Student: The target is Regulator of G protein signaling 21: MPVKCCFYRSQTTEAMTWSENMDTLLANQAGLDAFRTFLKSEFSEENVEFWLACEDFKKTKNAEKIASKARMIYSEFIEADAPKEINIDFSTRDLISKNIAEPTLKCFDEAQKLIYCLMAKDSFPRFLKSEIYKKLVNSQQVPNHKKWLPFL

The starting minibinder is: EHMTEKEVLRALRVLKAQAERHDDSGRRYYAKKGLKVLKKYKKEIKDKKAFEEFREYFEEYASQ

Modelled complex:
């Protein structure tokens, strides 16, 4: 499902292209590691950490573990003044707080989408212009690395 | 963890740039981080004029 905020950027498909490139980067471990390092330099690494935690959480098969894993994510990323508090609005945080007593695998879906969109429209374009990304491309020796760069 | 004054000031400049780039809850979010850095590394910041300027900036937005 495409992320709504990325779909509403400008009248061009450039925002969707950035979003699609971020998908491929996040699926590549070297790309993900470089992006995480960039986010740390900008004091926003919790956003990708939250995204990854949600991806892992949605793979939970044991119903007894759903509640414990959800509460761990909530206390680490969502609760006010959490150690890795993510950048989401009050209404999204409030909805999660009301549902955390009996959480489902979908309880973080909206927050995850918002954080993805935030990274795609804000951090990711800056990352693609960063020295960290340039070093990644050089070190990967990837013949067709342009997949991650629509134009640099 | 240990940071030099130069590293702390660079971090504060990054956090200020992040706050300026966002509005509403995003601006408050980065301002709160700026205040935490100032509190944690107060002793490393010898340039007290810079310290006070960052503190005033981040306090203005952390409560809004």
């Amino acid at each position: 499902m495409p992320v709504k905020c990325c779909f509403y950027r400008s009248q061009t498909t450039e925002a969707m292209t950035w979003s699609e490139n971020m998908d491929t980067l996040l699926a590549n471990q070297a790309g993900l590691d470089a992006f995480r390092t960039f986010l740390k330099s900008e004091f926003s690494e919790e956003n990708v950490e939250f995204w990854l935690a949600c991806e892992d959480f949605k793979k939970t098969k044991n119903a007894e573990k759903i509640a414990s894993k959800a509460r761990m994510i909530y206390s680490e990323f969502i609760e006010a003044d959490a150690p890795k508090e993510i950048n989401i609005d009050f209404s999204t945080r409030d909805l999660i707080s009301k549902n955390i007593a009996e959480p489902t695998l979908k309880c973080f879906d909206e927050a995850q989408k918002l954080i993805y969109c935030l990274m795609a429209k804000d951090s990711f374009p800056r990352f693609l212009k960063s020295e960290i990304y340039k070093k990644l491309v050089n070190s990967q020796q990837v013949p067709n690395h342009k997949k991650w760069l629509p134009f640099l | 963890e240990h940071m030099t004054e130069k590293e702390v000031l660079r971090a504060l400049r990054v956090l200020k740039a992040q706050a300026e780039r966002h509005d509403d809850s995003g601006r408050r979010y980065y301002a709160k981080k700026g205040l935490k850095v100032l509190k944690k590394y107060k002793k490393e910041i010898k340039d007290k004029k810079a310290f006070e300027e960052f503190r005033e900036y981040f306090e203005e937005y952390a409560s809004q």

All structures and binding effects here are computed, with nothing measured in an assay.

The first variant is K32Y. The binder's K32, in helix 2, forms salt bridges with target D81 and E85. What happens?

Tutor: It is predicted to bind better and becomes the current lead. Y32 keeps no lasting contact with the target, so the contacts don't explain the gain, though the salt bridges seem dispensable here.

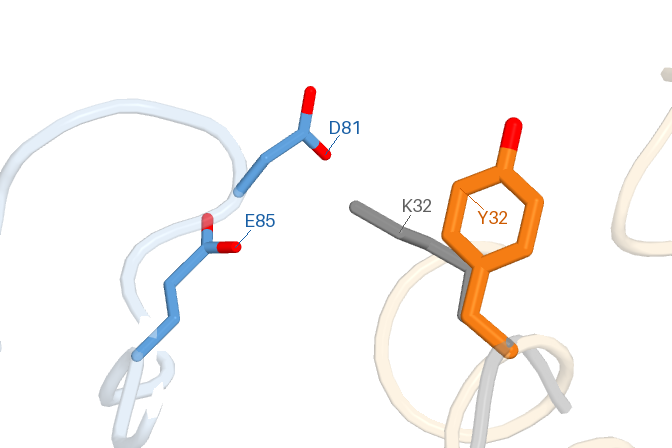
K32Y near D81 and E85, with the old side chain gray, the new one orange and target residues blue. Only one of the repeated predictions is pictured each time, with dashes for its possible hydrogen bonds; the text follows the consensus of the predictions, so the two can differ.

Student: What about K33V next door? K33 rests against target F43, hydrogen-bonds to its backbone and forms a salt bridge with target E46.

Tutor: That is a large predicted loss, with no reliable placement of the binder. Valine is short and uncharged, so it probably cannot replace either polar interaction.

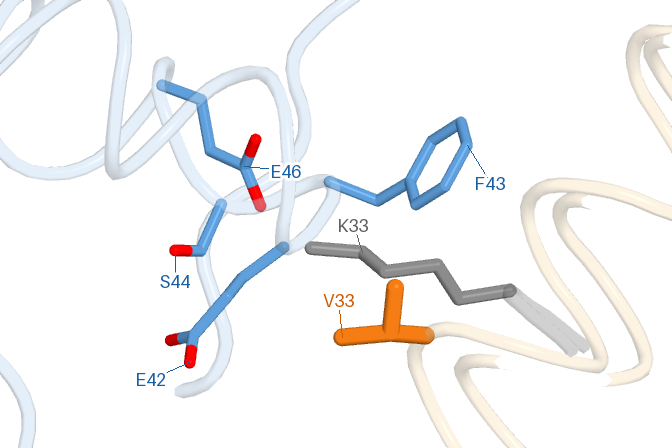
K33V with target E42, F43, S44 and E46.

Student: Next is S25Q+E60K. Neither S25 in helix 2 nor E60 in helix 3 consistently touches the target.

Tutor: The pair is predicted to destabilize the complex. Q25 hydrogen-bonds to target N87 and the D89 backbone and lies against I88 and D89, while the binder's Y32 gains a hydrogen bond to target D81. K60 stays clear. The added contacts don't account for a loss.

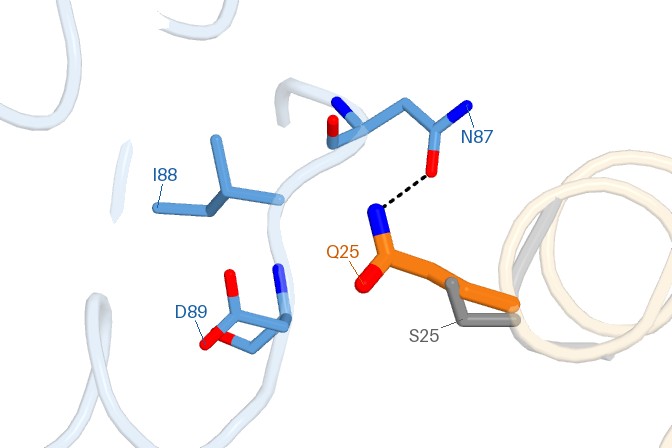
S25Q with target N87, I88 and D89, the old binder superimposed on the new pose.

Student: And A11I+L15E+Y29H? In helix 1, A11 sits against target F43 and L15 grazes E42. In helix 2, Y29 hydrogen-bonds to target E46 and the E85 backbone, and lies along E85, I86 and N87.

Tutor: This variant is predicted to bind far worse, and its position on the target is uncertain. Isoleucine may crowd F43, or glutamate may repel E42, but no single edit can be blamed.

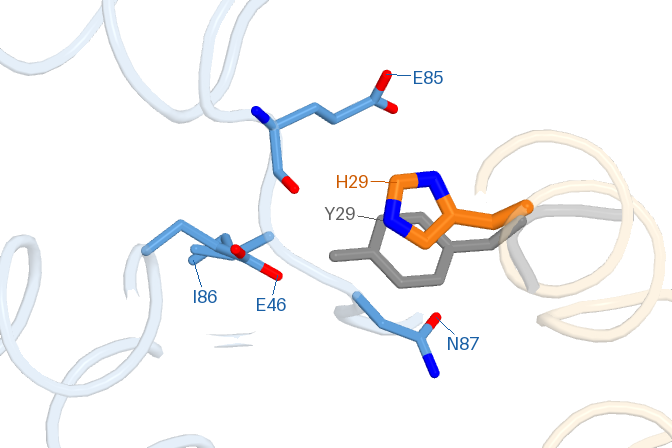
Y29H with target E46, E85, I86 and N87, the variant superimposed on the earlier pose.

Student: What does K33F do, putting a ring in place of the lysine that holds target F43 and E46?

Tutor: It is predicted to destabilize the complex severely, leaving no dependable pose. Both small and large hydrophobic residues now fare badly, which suggests that lysine's charged, hydrogen-bonding tip is what matters.

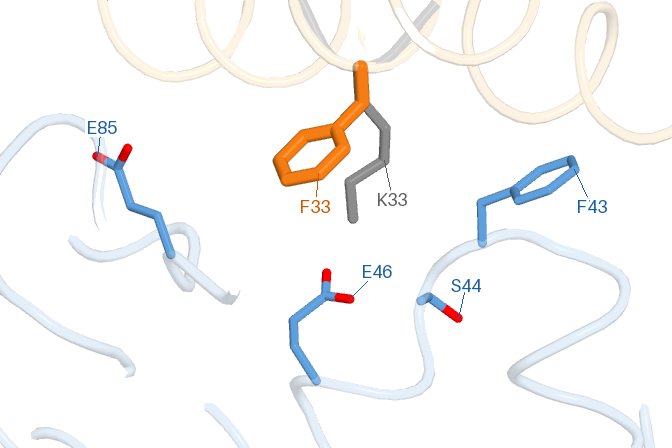
K33F with target F43, S44, E46 and E85, the variant superimposed on the earlier pose.

Student: How about S25Q alone, where the serine has no regular partner on the target?

Tutor: The result is a predicted loss. Q25 lies against target I88 and D89 and hydrogen-bonds to their backbones and to N87. Those bonds may not repay the cost of immobilizing a flexible side chain and stripping away its water.

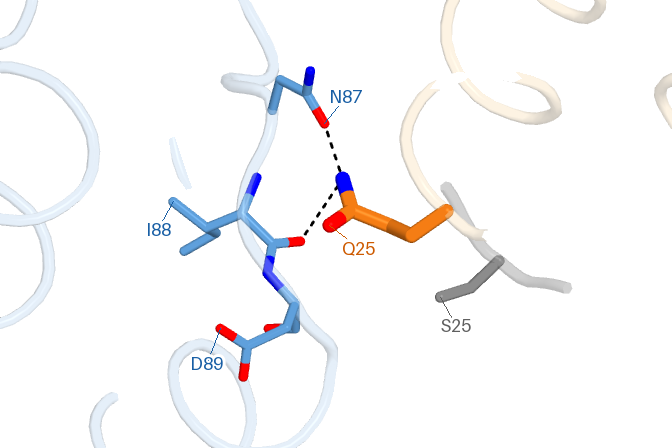
S25Q with target N87, I88 and D89.

Student: Now take E1D+V14N+Q18A. The binder's E1 is free at the chain's start. In helix 1, V14 leans on target E42 and Q18 hydrogen-bonds to D122.

Tutor: Together they are predicted to bind much worse, with no clear docking position. Asparagine makes a nonpolar contact polar, and alanine cannot form glutamine's hydrogen bond. Either seems a likelier cause than the mild terminal edit.

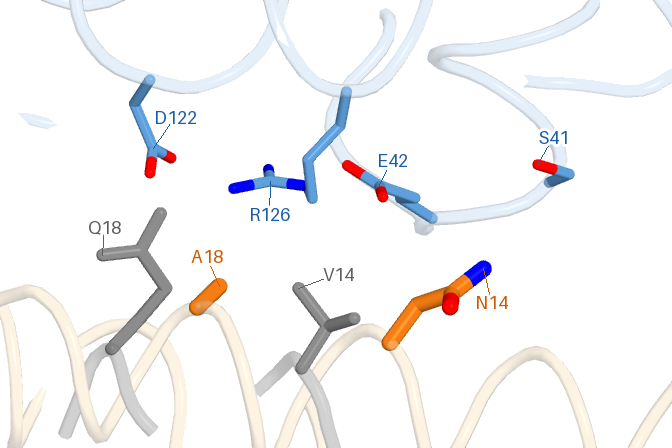
V14N+Q18A with target S41, E42, D122 and R126.

Student: What about E60K alone, reversing a helix 3 charge that doesn't engage the target?

Tutor: It is predicted to bind worse. K60 also stays off the target, and the binder's Y32 picks up a hydrogen bond to target D81. The contacts offer no clear explanation.

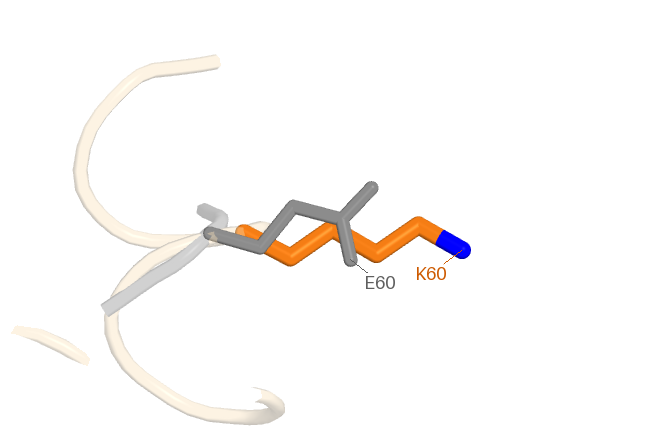
E60K, with no target residue close enough to draw.

Student: Next comes M3L+R10Y. M3, ahead of helix 1, touches target S41 and F43. R10, within that helix, lies against target E42 and forms a salt bridge with it, though it also sits near the positive R126.

Tutor: The predicted loss is large. Neither L3 nor Y10 maintains a contact. Losing the salt bridge or methionine's reach could outweigh any relief from repulsion, but the edits aren't separated.

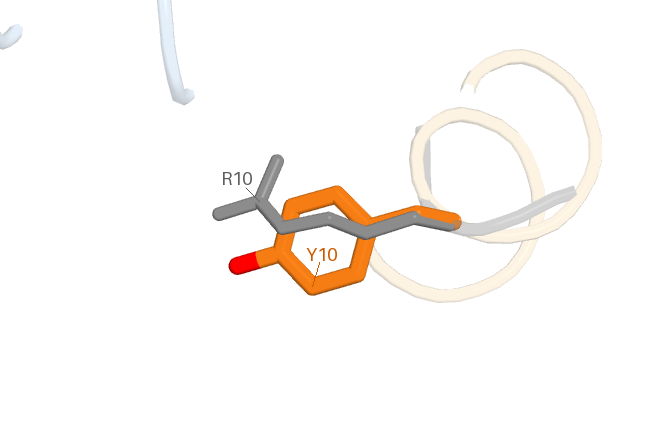
R10Y, the old binder superimposed on the new pose, with no target residue close enough to draw.

Student: And D24G+S25Q? Neither of these helix 2 residues has a steady hold on the target.

Tutor: This is predicted to destabilize the complex. G24 makes no lasting contact, and Q25 only brushes target I88, D89, F90 and R93. Glycine may loosen the helix, but S25Q alone is already unfavorable.

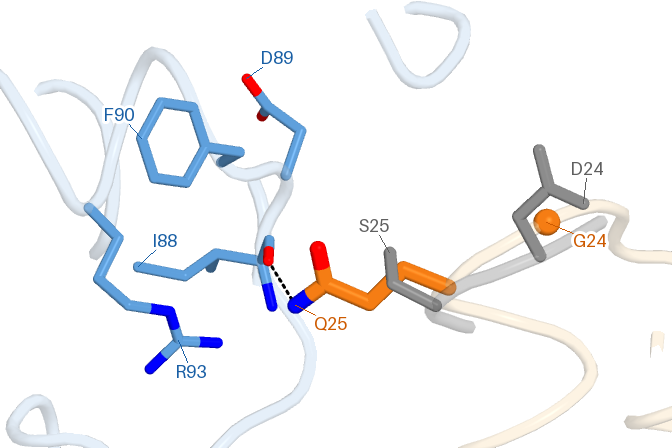
D24G+S25Q with target I88, D89, F90 and R93.

Student: What of A11F+V14L+Y29F? A11 meets target F43, V14 meets E42, and Y29 lies along E85 to N87, hydrogen-bonding to E46 and the E85 backbone.

Tutor: It is predicted to bind far worse, and no trustworthy pose emerges. The bulkier helix 1 residues may push the target away, while F29 lacks the hydroxyl for hydrogen bonding. Any of these could contribute.

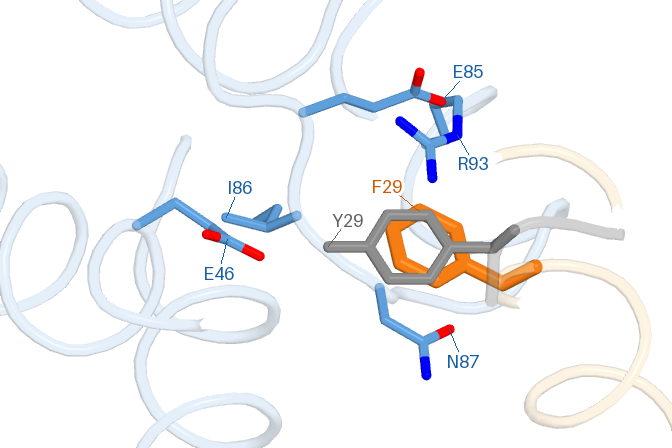
Y29F with target E46, E85, I86, N87 and R93.

Student: How does L15A fare? In the current lead, L15 only skims target E42.

Tutor: It brings a large predicted loss, and the binder has no well-defined placement. So light a contact doesn't explain that. Leucine may help brace the binder's helices or shape the surface for target F43, which it touches in the starting design.

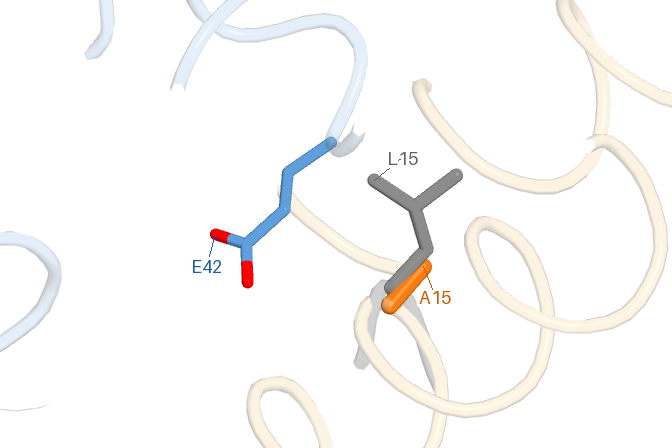
L15A with target E42.

Student: Then there is Y29H+Y32K. Y29 has its hydrogen bonds to target E46 and the E85 backbone and covers E85 to N87, while Y32 has no stable partner.

Tutor: This is predicted to stabilize the complex, and it becomes the current lead. H29 keeps the hydrogen bond to target E46 and fits against I86 and N87. K32 regains its salt bridges to D81 and E85, and the binder's Y30 now touches target S44.

With K32 restored, only Y29H distinguishes this design from the start, so histidine earns the predicted gain over that sequence. Its smaller polar ring may fit this loop more comfortably.

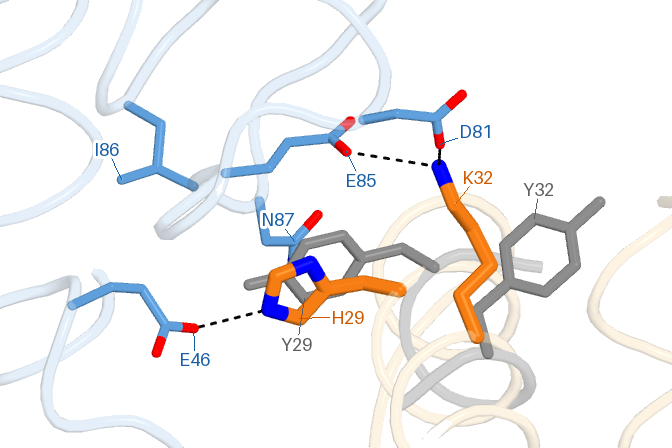
Y29H+Y32K with target E46, D81, E85, I86 and N87.

Student: From there, what about L15I+Q18H+Y30H? L15 now rests against target F43, Q18 hydrogen-bonds to the E42 backbone, and Y30 touches S44.

Tutor: The variant is predicted to bind much worse. I15 still meets target F43, but H18 hydrogen-bonds to D122 instead, and H30 to N87. Elsewhere on the binder, V14 leaves target F43 and R21 leaves R126, while M3 reaches F43 and R10 pairs with E42, near R126. Helix 1 may sit less well, though the responsible edit is unclear.

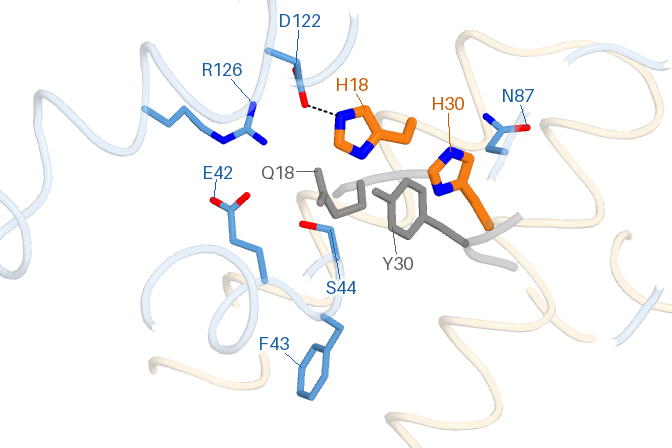
Q18H+Y30H with target E42, F43, S44, N87, D122 and R126.

Student: And G26N+H29E? G26, in helix 2, just brushes target N87. H29 hydrogen-bonds to target E46 and contacts I86 and N87.

Tutor: They are predicted to destabilize the complex greatly, leaving the pose unresolved. Glutamate would put a negative charge beside target E46 and E85, which probably repel it. Asparagine might also crowd the space glycine leaves open.

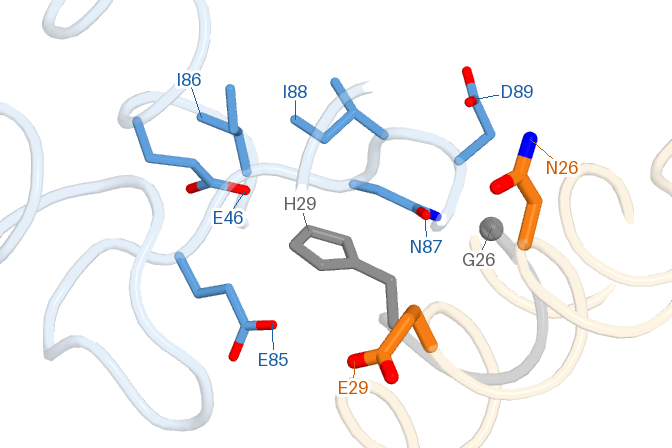
G26N+H29E with target E46, E85, I86, N87, I88 and D89.

Student: Next is V37I+R55K+E60K. V37 is in helix 2, the others are in helix 3, and none keeps contact with the target.

Tutor: This gives a predicted gain, and all three edits carry forward in the current lead. The new residues also stay off the target, so any benefit is presumably indirect, perhaps through the binder's own packing or charge. E60K alone is unfavorable in the earlier lead, and no individual edit can take the credit here.

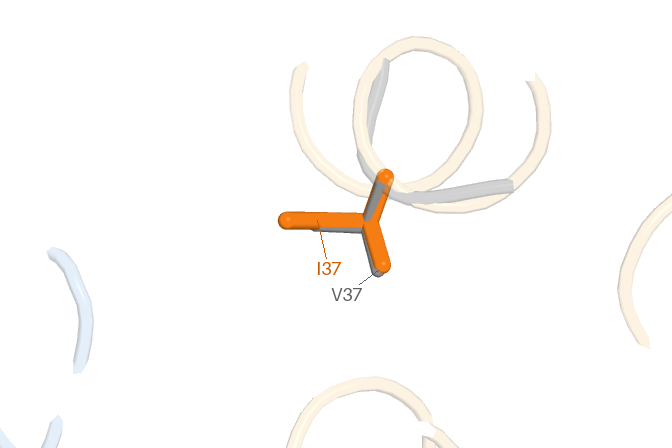
V37I, with no target residue close enough to draw.

Student: What about L15F+K33A? L15 contacts target F43, and K33 bonds to the F43 backbone and pairs with E46.

Tutor: It is predicted to bind far worse, without a credible docked arrangement. Alanine removes lysine's charged tip, as the other replacements at 33 do, which could be enough. Phenylalanine may also be too bulky at 15.

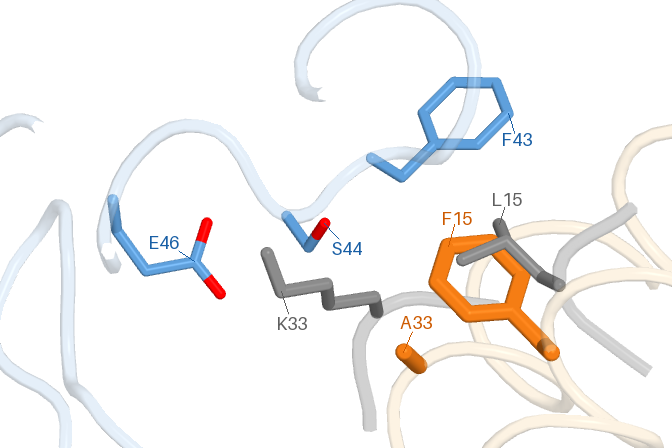
L15F+K33A with target F43, S44 and E46.

Student: And V14Y? V14 nestles against target E42 and F43.

Tutor: That is a large predicted loss. Y14 contacts target E42 and R126 and hydrogen-bonds to R126, but the binder shifts. Its R21 trades target R126 for a salt bridge with D122, and I37 reaches F43. Meanwhile Q18 loses its hydrogen bond to the target's E42 backbone, and H22 its bond to D122. The ring seems too large for valine's place, gaining contacts at the expense of the existing fit.

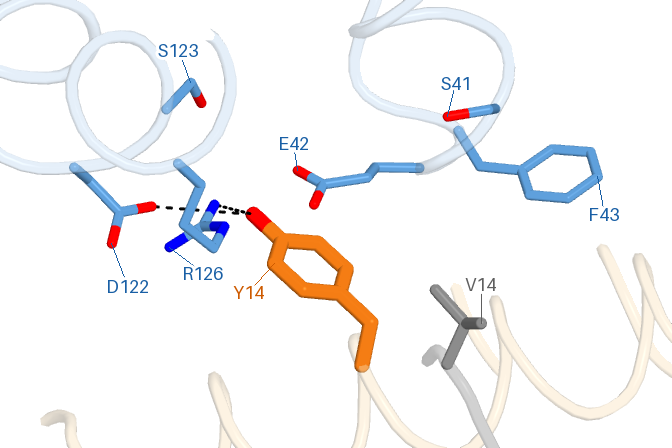
V14Y with target S41, E42, F43, D122, S123 and R126.

Student: Which design is best overall?

Tutor: It carries Y29H+V37I+R55K+E60K relative to the start and is predicted to bind far better, with a confidently modelled interface. Its sequence is: EHMTEKEVLRALRVLKAQAERHDDSGRRHYAKKGLKILKKYKKEIKDKKAFEEFKEYFEKYASQ

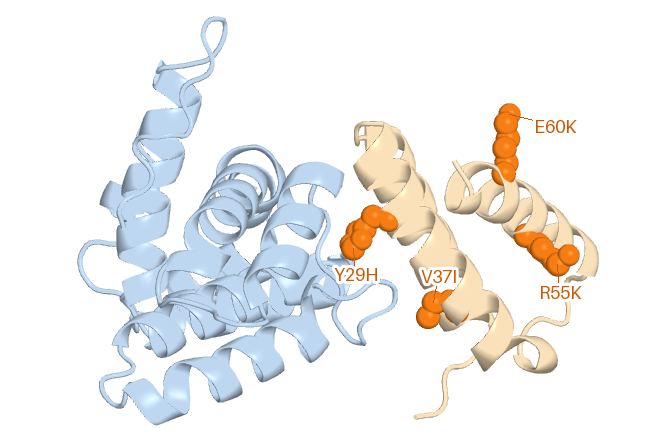
The whole final complex, with the target pale blue, the binder pale orange and side chains that differ from the start as orange spheres.

Student: So what does this target want from a binder?

Tutor: The predictions favor a closely fitted nonpolar patch around target F43, made by the binder's A11, V14 and L15. Tyrosine at 14 and alanine at 15 each bring a large predicted loss, while the evidence for keeping 11 small comes only from combined edits. Nearby, polar Q18 and H22 hydrogen-bond to the target's E42 backbone and D122, respectively.

On helix 2, the predictions favor lysine at 33, reaching target E46 and the F43 backbone, and histidine at 29, bonding to E46 beside I86 and N87. The binder's Y30 rests against target S44, and its small S25 hydrogen-bonds to N87. K32 complements target D81 and E85, though it appears more replaceable than K33.

The predictions weigh against hydrophobic residues at 33, glutamine at 25, extra bulk at 14 and, less certainly, negative charge at 29. They favor preserving the fit around target F43 and E46 over reaching for additional contacts.